# Nanobody substitutions against an archaeal CRM domain-containing protein

The surface covered by this nanobody combines a helix rich in basic and hydrophobic side chains with neighbouring loops and strands. It belongs to a CRM domain-containing protein from a Candidatus Bathyarchaeota archaeon. All structures and outcomes here are computed, and none comes from an experiment.

Target sequence: MLKLWRTLPYSIKRQEKTVLTPKMKRRIKIALSTENPTVHIGKEGVTAQIIGEVAKQLEAREMIKAKILKTALHETEAKTIATTIAEQTEAELIDVRGHTFLLFKSKKKQ

Starting nanobody: DVQLQASGGGSVQAGGSLRLSCVASQNISSSYAMGWYRQVPGSQRERVALIADDYISYAGSVEGRFTISRDNAKNSIYLQMNNLKPEDSAVYYCRAIASRDYWGQGTQVTVSS

Co-folded model of the target and the binder:
């Protein structure tokens, strides 16, 4: 008797993000070091609007640099803000340096 | 030190193609990253294409139209630009990051409607 159901192809389920090797991460950090931030996190911190903007930019550019303004830092550390945004956008946090951080998310098949 | 010489710019009609070349004066095969950037007057330089190790990334506005490549034997990187649009008009700079951050002098691309 043949079973009628098999596990659906994994291609429908969200697959693992592109895995950056340590070498690739280092090279990306170096390349983005002189780029200007394209997202600024202000005193309201991590908002739905910021998450939406970061997600949109990651889809368009794969890697972005964000800046945390001093007003966002008075109650929350830079790494906490960066980690929260990375998690909520399903992006990889590549580097946190001072008040800036780098995010990476590969473009995936739709 | 390393010098980068960019060439291949010019004027084309929308929908046309150009191939940019960037020749390094020394071996760049050990570079951390190589790429093409562009700048219009009054704006900041933007990343168009980047090679970091085996990873290649494009700006969304050029993806599917532009292709970065390199030829280590010729110490060169290239940008094939197809289906050009007026908004692609800019000075294009090549970049190589090795022991230091090296930039070419730029080559003008002008796309007319």
């Amino acid at each position: 008797m043949l079973k009628l159901w098999r596990t659906l192809p994994y291609s429908i389920k969200r697959q693992e993000k592109t895995v950056l090797t340590p070498k690739m991460k280092r090279r990306i950090k170096i390349a983005l070091s002189t780029e200007n931030p394209t997202v600024h996190i202000g005193k309201e911190g991590v908002t739905a609007q910021i998450i939406g903007e970061v997600a949109k930019q990651l889809e368009a550019r794969e890697m972005i640099k964000a800046k945390i303004l001093k007003t966002a830092l008075h109650e929350t550390e830079a790494k906490t803000i960066a980690t929260t945004i990375a998690e909520q956008t399903e992006a990889e946090l590549i580097d946190v340096r001072g008040h800036t951080f780098l995010l990476f998310k590969s473009k995936k098949k739709q | 030190d390393v010098q980068l010489q960019a060439s291949g710019g010019g004027s084309v009609q929308a929908g046309g193609s150009l191939r940019l070349s960037c020749v390094a004066s020394q071996n760049i095969s050990s570079s951390y990253a190589m790429g093409w950037y562009r700048q219009v007057p009054g704006s900041q330089r933007e990343r168009v294409a980047l090679i970091a190790d085996d990873y290649i990334s494009y700006a969304g506005s050029v993806e599917g139209r532009f292709t970065i490549s390199r030829d280590n034997a010729k110490n060169s990187i290239y940008l094939q630009m197809n289906n050009l649009k007026p908004e692609d008009s800019a000075v294009y700079y090549c970049r190589a990051i090795a022991s230091r951050d090296y930039w070419g002098q730029g080559t003008q691309v002008t796309v007319s409607s």

Numbering runs sequentially along each chain and follows no antibody scheme. Initially, the binder's CDR1 and CDR3 lie against target Arg27, Ile30 and Ala31, while CDR2 extends from the helix to target Glu62, Met63 and Phe104. Each mutant is made from, and compared with, the best design so far, called the template.

## 1. A33L

With A33L in CDR1, predicted affinity increases greatly. Alanine only grazes target Arg27 and Ala31, whereas leucine packs against target Met24 and Arg27, probably filling space beside the helix. Binder Arg95 and Ile97 also gain hydrogen bonds, although some packing elsewhere is lost. This mutant becomes the template.

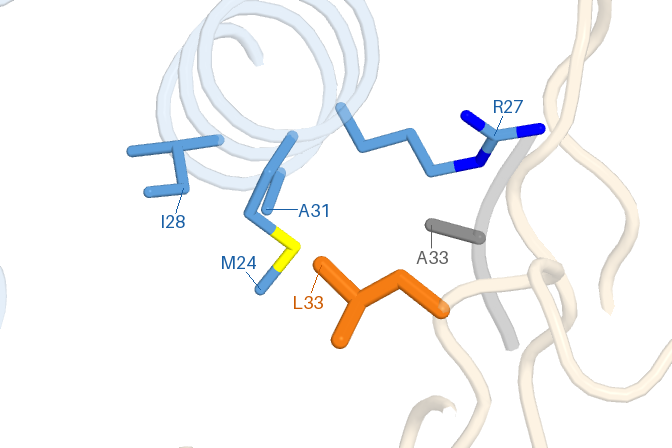
A33L near target Met24, Arg27, Ile28 and Ala31, with the old side chain gray, the new one orange and target residues blue. Here and below, any dashes link polar atoms that lie close in one sampled model; the text counts only contacts that most of the models share.

## 2. S99D

S99D in CDR3 is predicted to be tolerated, with no clear gain. Both serine and aspartate merely brush target Ile30, so the added charge has no evident partner. The template is unchanged.

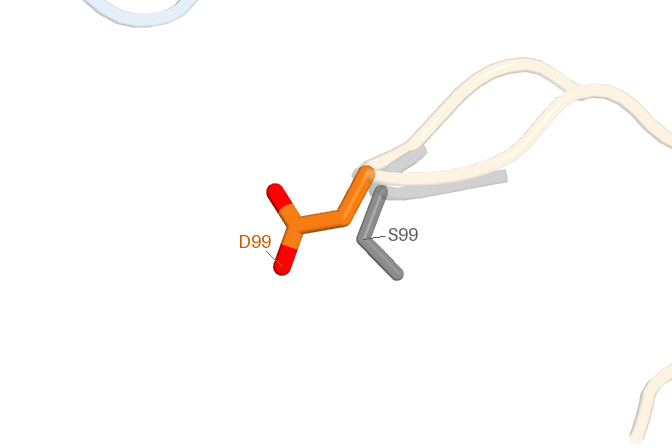
S99D, with no target residue close enough to be drawn.

## 3. R95S

R95S in CDR3 is expected to reduce affinity. Arginine packs on target Ala31 and hydrogen-bonds to the backbone of target Ile30 and Ala31. Serine makes no lasting contact, presumably because it is too short to reach the helix. Arg95 stays.

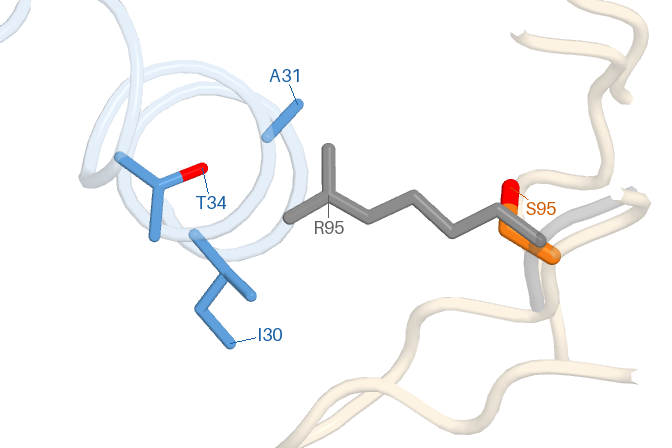
R95S beside target Ile30, Ala31 and Thr34.

## 4. Y55R/D101N

Together, Y55R in CDR2 and D101N in CDR3 are predicted to be very damaging. Tyrosine packs against target Met24, Met63 and Phe104 and hydrogen-bonds to target Glu62, while arginine packs only on target Thr18. Asparagine also loosens the contact that binder Asp101 makes with target Ile30. Losing the ring seems the likelier cause, but the effects are not separated. Neither substitution is kept.

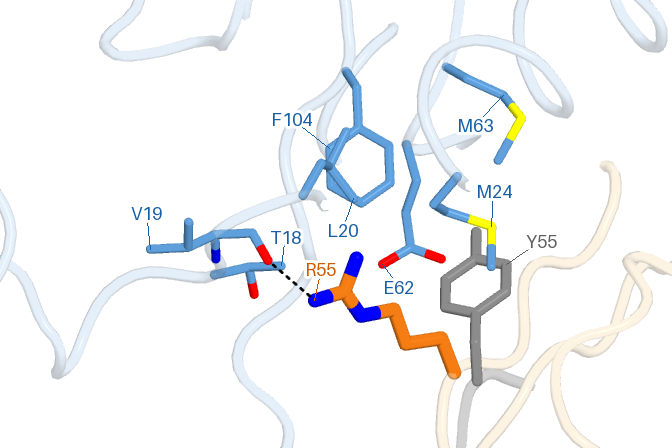
Y55R among target Thr18, Met24, Glu62, Met63 and Phe104.

## 5. A52I

The CDR2 substitution A52I is expected to enhance affinity. Alanine has no consistent contact in the template, but isoleucine packs on target Met24 and Arg27. Binder Leu33 gives up Met24 and picks up target Ile28, suggesting that the two larger side chains share this face of the helix. Ile52 joins the template.

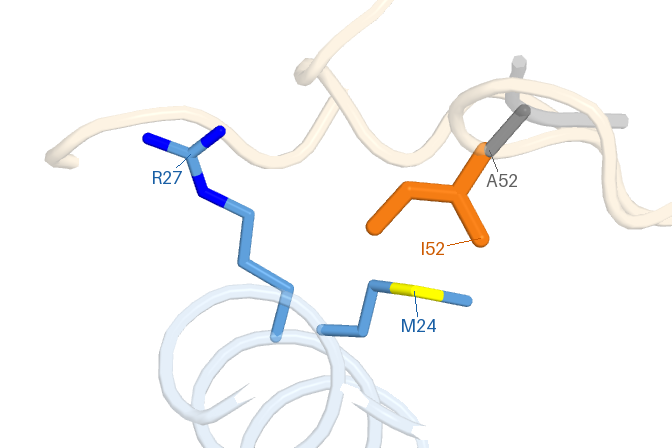
A52I against target Met24 and Arg27.

## 6. I52E

Predicted affinity decreases with I52E. Glutamate forms salt bridges with target Arg26 and Arg27, but the packing on target Met24 disappears and the binder shifts its pose. Pairing charges on this basic helix apparently does not repay the lost hydrophobic contact, and isoleucine is retained.

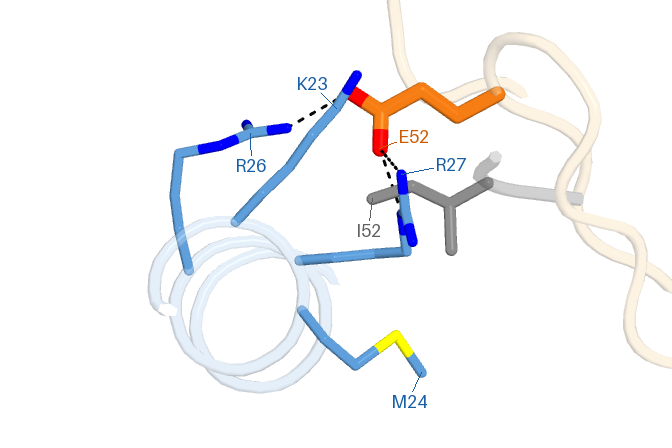
I52E near target Lys23, Met24, Arg26 and Arg27.

## 7. Y55L

The Y55L mutant scores far below the template. Leucine still packs on target Thr18 and Phe104, but loses target Met24 and Met63 and cannot hydrogen-bond to target Glu62. Binder Ser57 loses its bond to Glu62 as well. Hydrophobicity alone seems insufficient here, so Tyr55 remains.

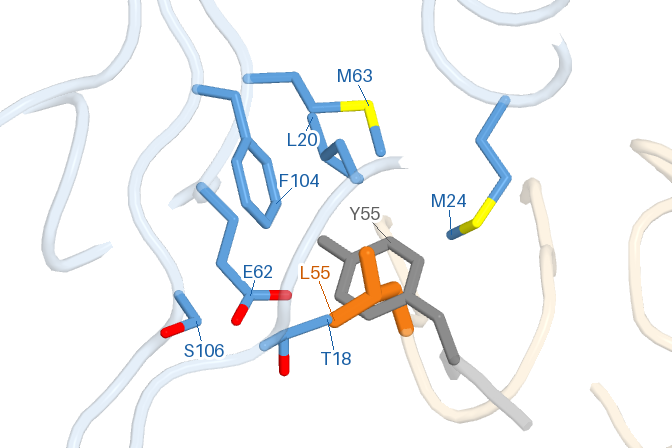
Y55L surrounded by target Thr18, Met24, Glu62, Met63 and Phe104.

## 8. I97F

I97F in CDR3 is predicted to be advantageous. Isoleucine packs on target Arg27, Ile30 and Ala31, and phenylalanine on Ile30 alone. Its neighbours rearrange, with binder Tyr32 gaining target Arg27, Leu33 gaining target Ile30 and Ile52 gaining target Ile28, while binder Ser31 loses its hydrogen bonds. The benefit may come from this repacking, since the ring adds no new partner. Phe97 is carried forward.

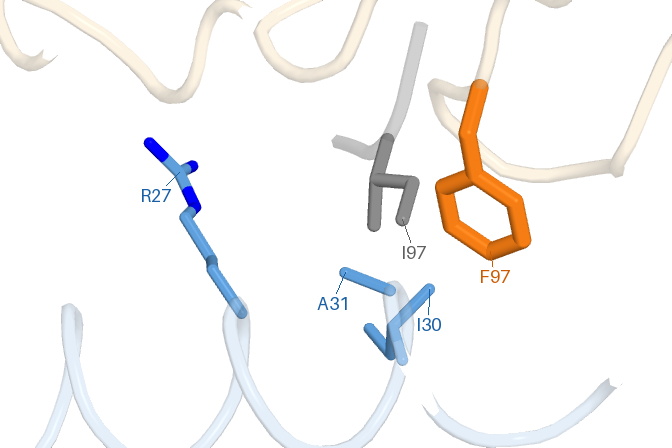
I97F beside target Arg27, Ile30 and Ala31.

## 9. L50K/D53V

The CDR2 pair L50K/D53V is expected to hurt binding severely, and the mutant cannot be placed reliably on the target. In the template, Leu50 packs on target Met63 and Asp53 forms a salt bridge with target Arg27. Putting a charge at a hydrophobic contact and removing an ion pair could each be responsible. Both substitutions are dropped.

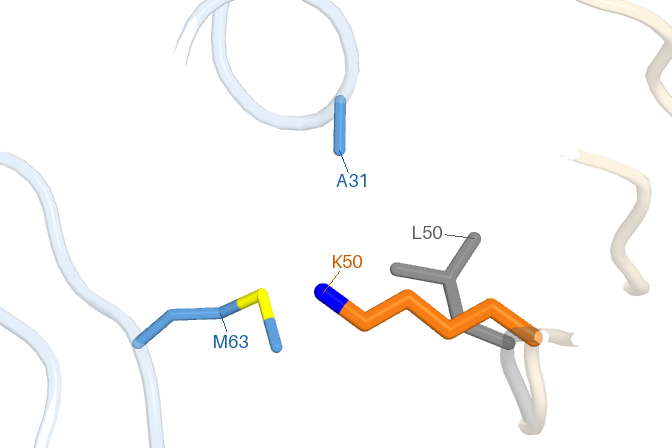
L50K near target Ala31 and Met63, with the mutant laid onto the template's pose.

## 10. S57E/D101E

Predicted affinity falls sharply for S57E/D101E, which yields no dependable binding pose. Ser57 in CDR2 hydrogen-bonds to target Glu62, whereas Asp101 in CDR3 only skims target Thr34. A glutamate at 57 could crowd and repel Glu62, though the paired change leaves this unproven. The template stands.

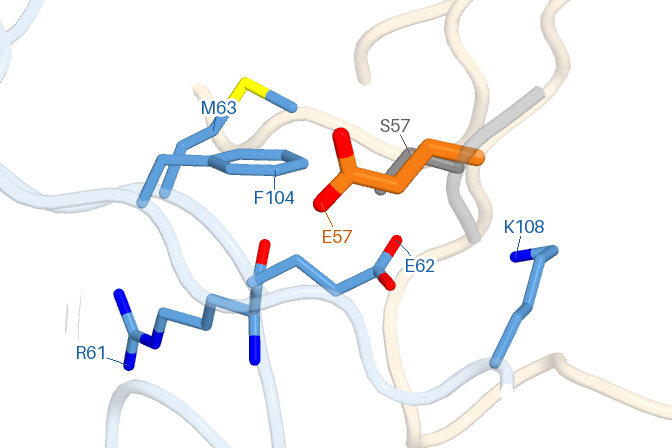
S57E near target Arg61, Glu62, Met63, Phe104 and Lys108, with the mutant laid onto the template's pose.

## 11. Y55H

Y55H scores about level with the template. Histidine keeps the packing on target Met24 and Phe104 and the hydrogen bond to target Glu62, while giving up tyrosine's contacts with target Ser106 and Lys108. Set beside the leucine and arginine mutants, this suggests that the site prefers an aromatic ring able to hydrogen-bond. With no gain, tyrosine stays.

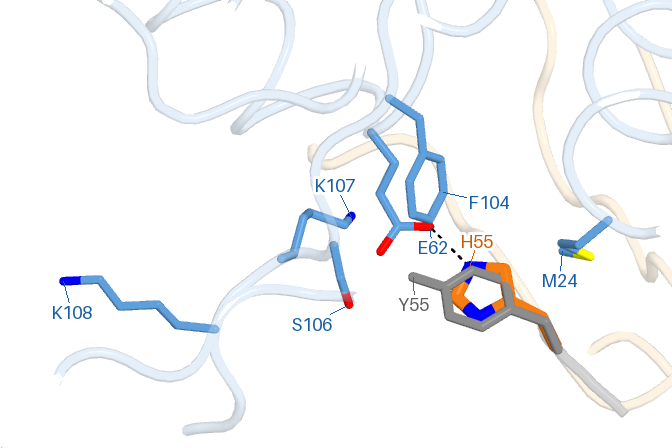
Y55H among target Met24, Glu62, Phe104, Ser106 and Lys108.

## 12. D53E

Although it preserves the charge, D53E is expected to reduce affinity greatly. Aspartate packs against target Arg27 and forms a salt bridge with it. Glutamate does neither and rests on target Met24 instead. The extra methylene appears to misplace the carboxylate, and the substitution is discarded.

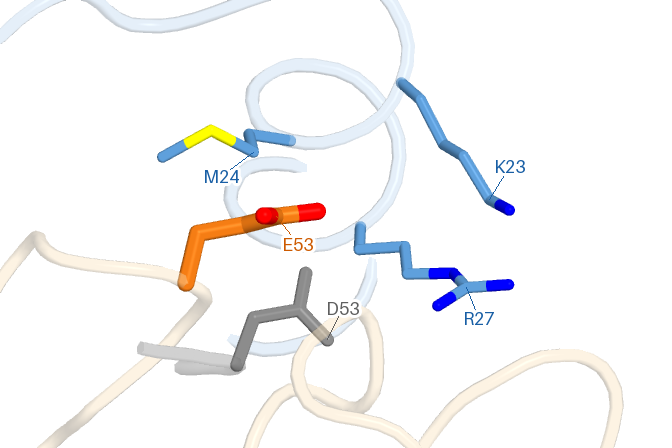
D53E beside target Lys23, Met24 and Arg27.

## 13. A59M/S99D

Combining A59M in CDR2 with S99D in CDR3 is expected to help binding. The contacts do little to explain why: methionine, like alanine, only grazes target Ala60, and neither residue at 99 holds a contact. Elsewhere, binder Trp103 gains packing on target Thr34. S99D alone was neutral in an earlier template, which hints at Met59, but A59M is never tested alone. Both enter the template.

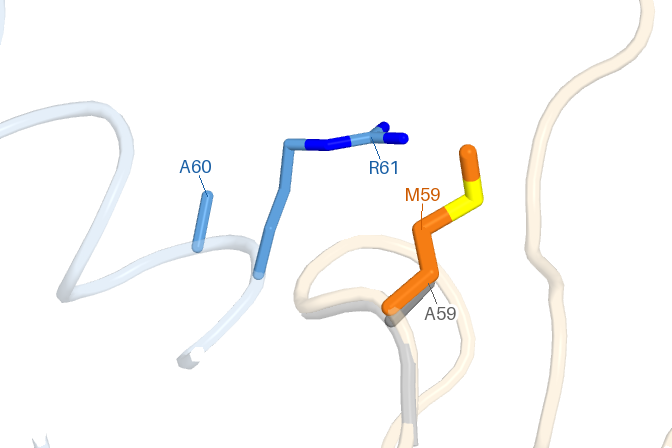
A59M next to target Ala60 and Arg61.

## 14. I52A

Reverting to alanine with I52A is predicted to be highly damaging. Isoleucine spans target Met24, Arg27 and Ile28, while alanine reaches only Arg27. Binder Tyr32 and Tyr55 also lose contacts. In agreement with the earlier mutants at 52, hydrophobic bulk seems to matter, and Ile52 is kept.

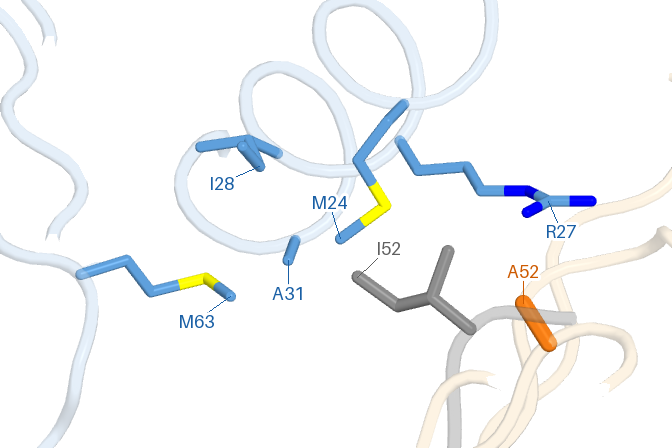
I52A facing target Met24, Arg27, Ile28, Ala31 and Met63.

## 15. D53N

D53N brings a large decrease in predicted affinity. Asparagine is close to aspartate in size but uncharged, and it loses both the salt bridge and the packing with target Arg27, making only glancing contact with target Met24. Taken with D53E, this implies that both charge and length matter. The template keeps Asp53.

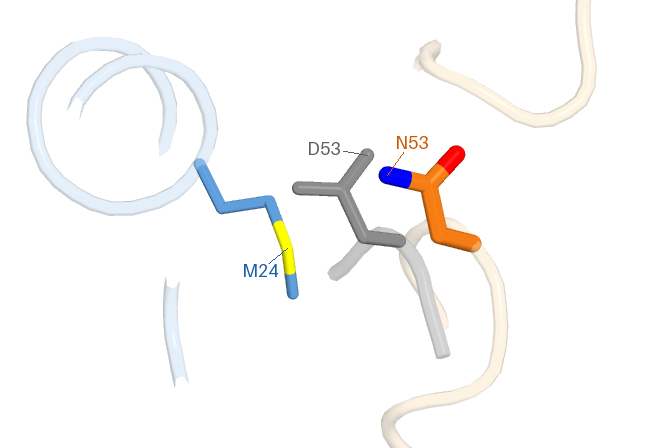
D53N near target Met24, with the template laid onto the mutant's pose.

## 16. L33I

L33I is expected to leave affinity essentially unchanged. In the current template, leucine packs on target Ile30 and Ala31, and isoleucine does the same. The site seems to need more bulk than alanine offers while being indifferent to this change in branching. Leucine remains.

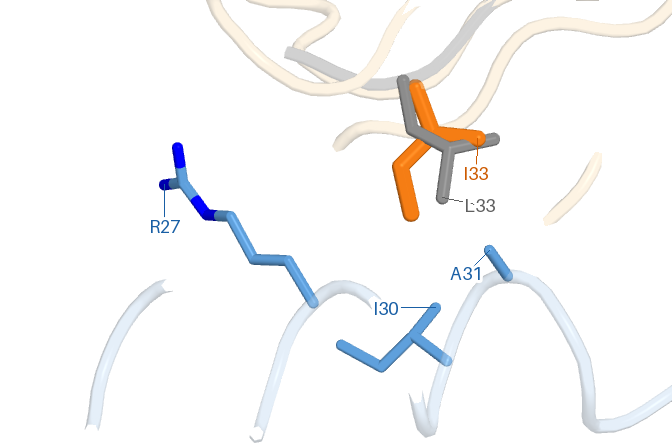
L33I against target Arg27, Ile30 and Ala31.

## 17. S57K

The S57K mutant scores far below the template and has no convincing pose. Lysine might in principle pair with target Glu62, to which serine hydrogen-bonds. Yet long side chains of either charge accompany a lost pose, so limited room is a plausible explanation. Ser57 is retained.

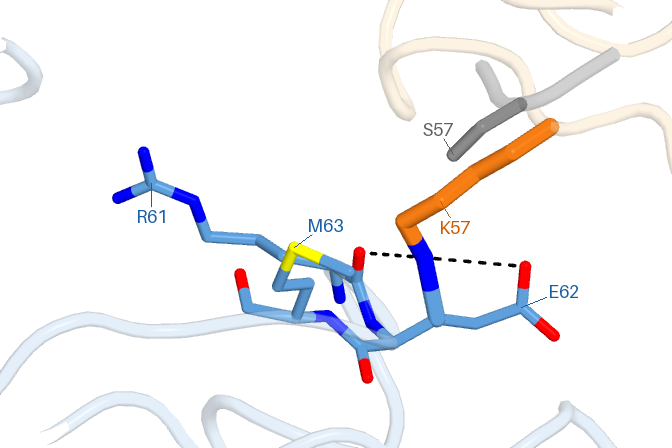
S57K near target Arg61, Glu62 and Met63.

## 18. Y32D

Y32D in CDR1 is expected to hurt affinity badly. It trades tyrosine's packing on target Arg27 for a salt bridge with the same residue. The pose shifts, binder Leu33 leaves target Ile30, and binder Arg47 loses contacts with target Arg61 and Met63. As with I52E, a new ion pair seems a poor replacement for packing, and the substitution is rejected.

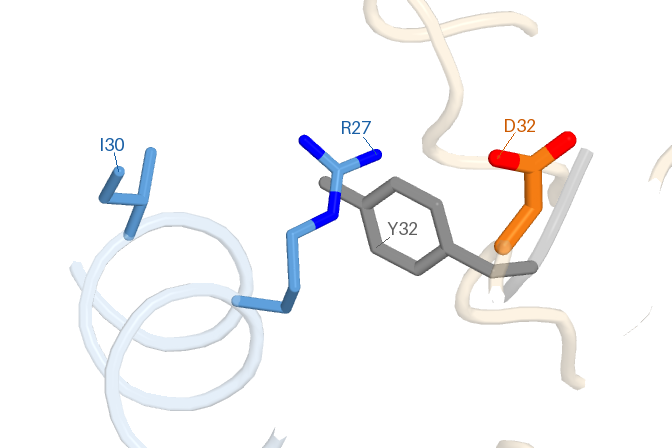
Y32D beside target Arg27 and Ile30.

## The resulting design

The best design is the one from mutant 13, carrying A33L/A52I/A59M/I97F/S99D. It scores far above the starting nanobody, and its interface is predicted with confidence.

Final sequence: DVQLQASGGGSVQAGGSLRLSCVASQNISSSYLMGWYRQVPGSQRERVALIIDDYISYMGSVEGRFTISRDNAKNSIYLQMNNLKPEDSAVYYCRAFADRDYWGQGTQVTVSS

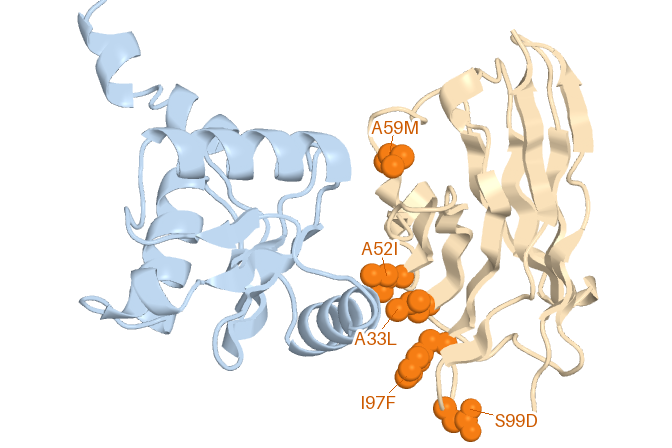
The whole final complex, with the target pale blue, the binder pale orange and side chains that differ from the start shown as orange spheres.

## What the target wants from a binder

The predictions favor hydrophobic cover over the target helix from Met24 to Ala31, supplied by leucine or isoleucine at binder position 33, isoleucine at 52 and phenylalanine at 97. Target Arg27 is best met by packing from binder Tyr32 and a salt bridge from Asp53, where neither glutamate nor asparagine serves. Binder Arg95 provides the reach to hydrogen-bond with the helix backbone.

Around target Glu62 and Phe104, the models prefer tyrosine or histidine at binder position 55 and the small, polar serine at 57. Met59 and Asp99 are favored as a pair, for unclear reasons. Binder Arg47 and Glu63 form modelled salt bridges with target Glu35 and Lys107, respectively, but their importance is untested.

The predictions argue against shrinking binder positions 33, 52 or 95, removing the ring at 55, or placing a long charged side chain at 57. They also disfavor acids at 32 or 52, where new salt bridges to the basic helix come with a shifted pose and lower predicted affinity.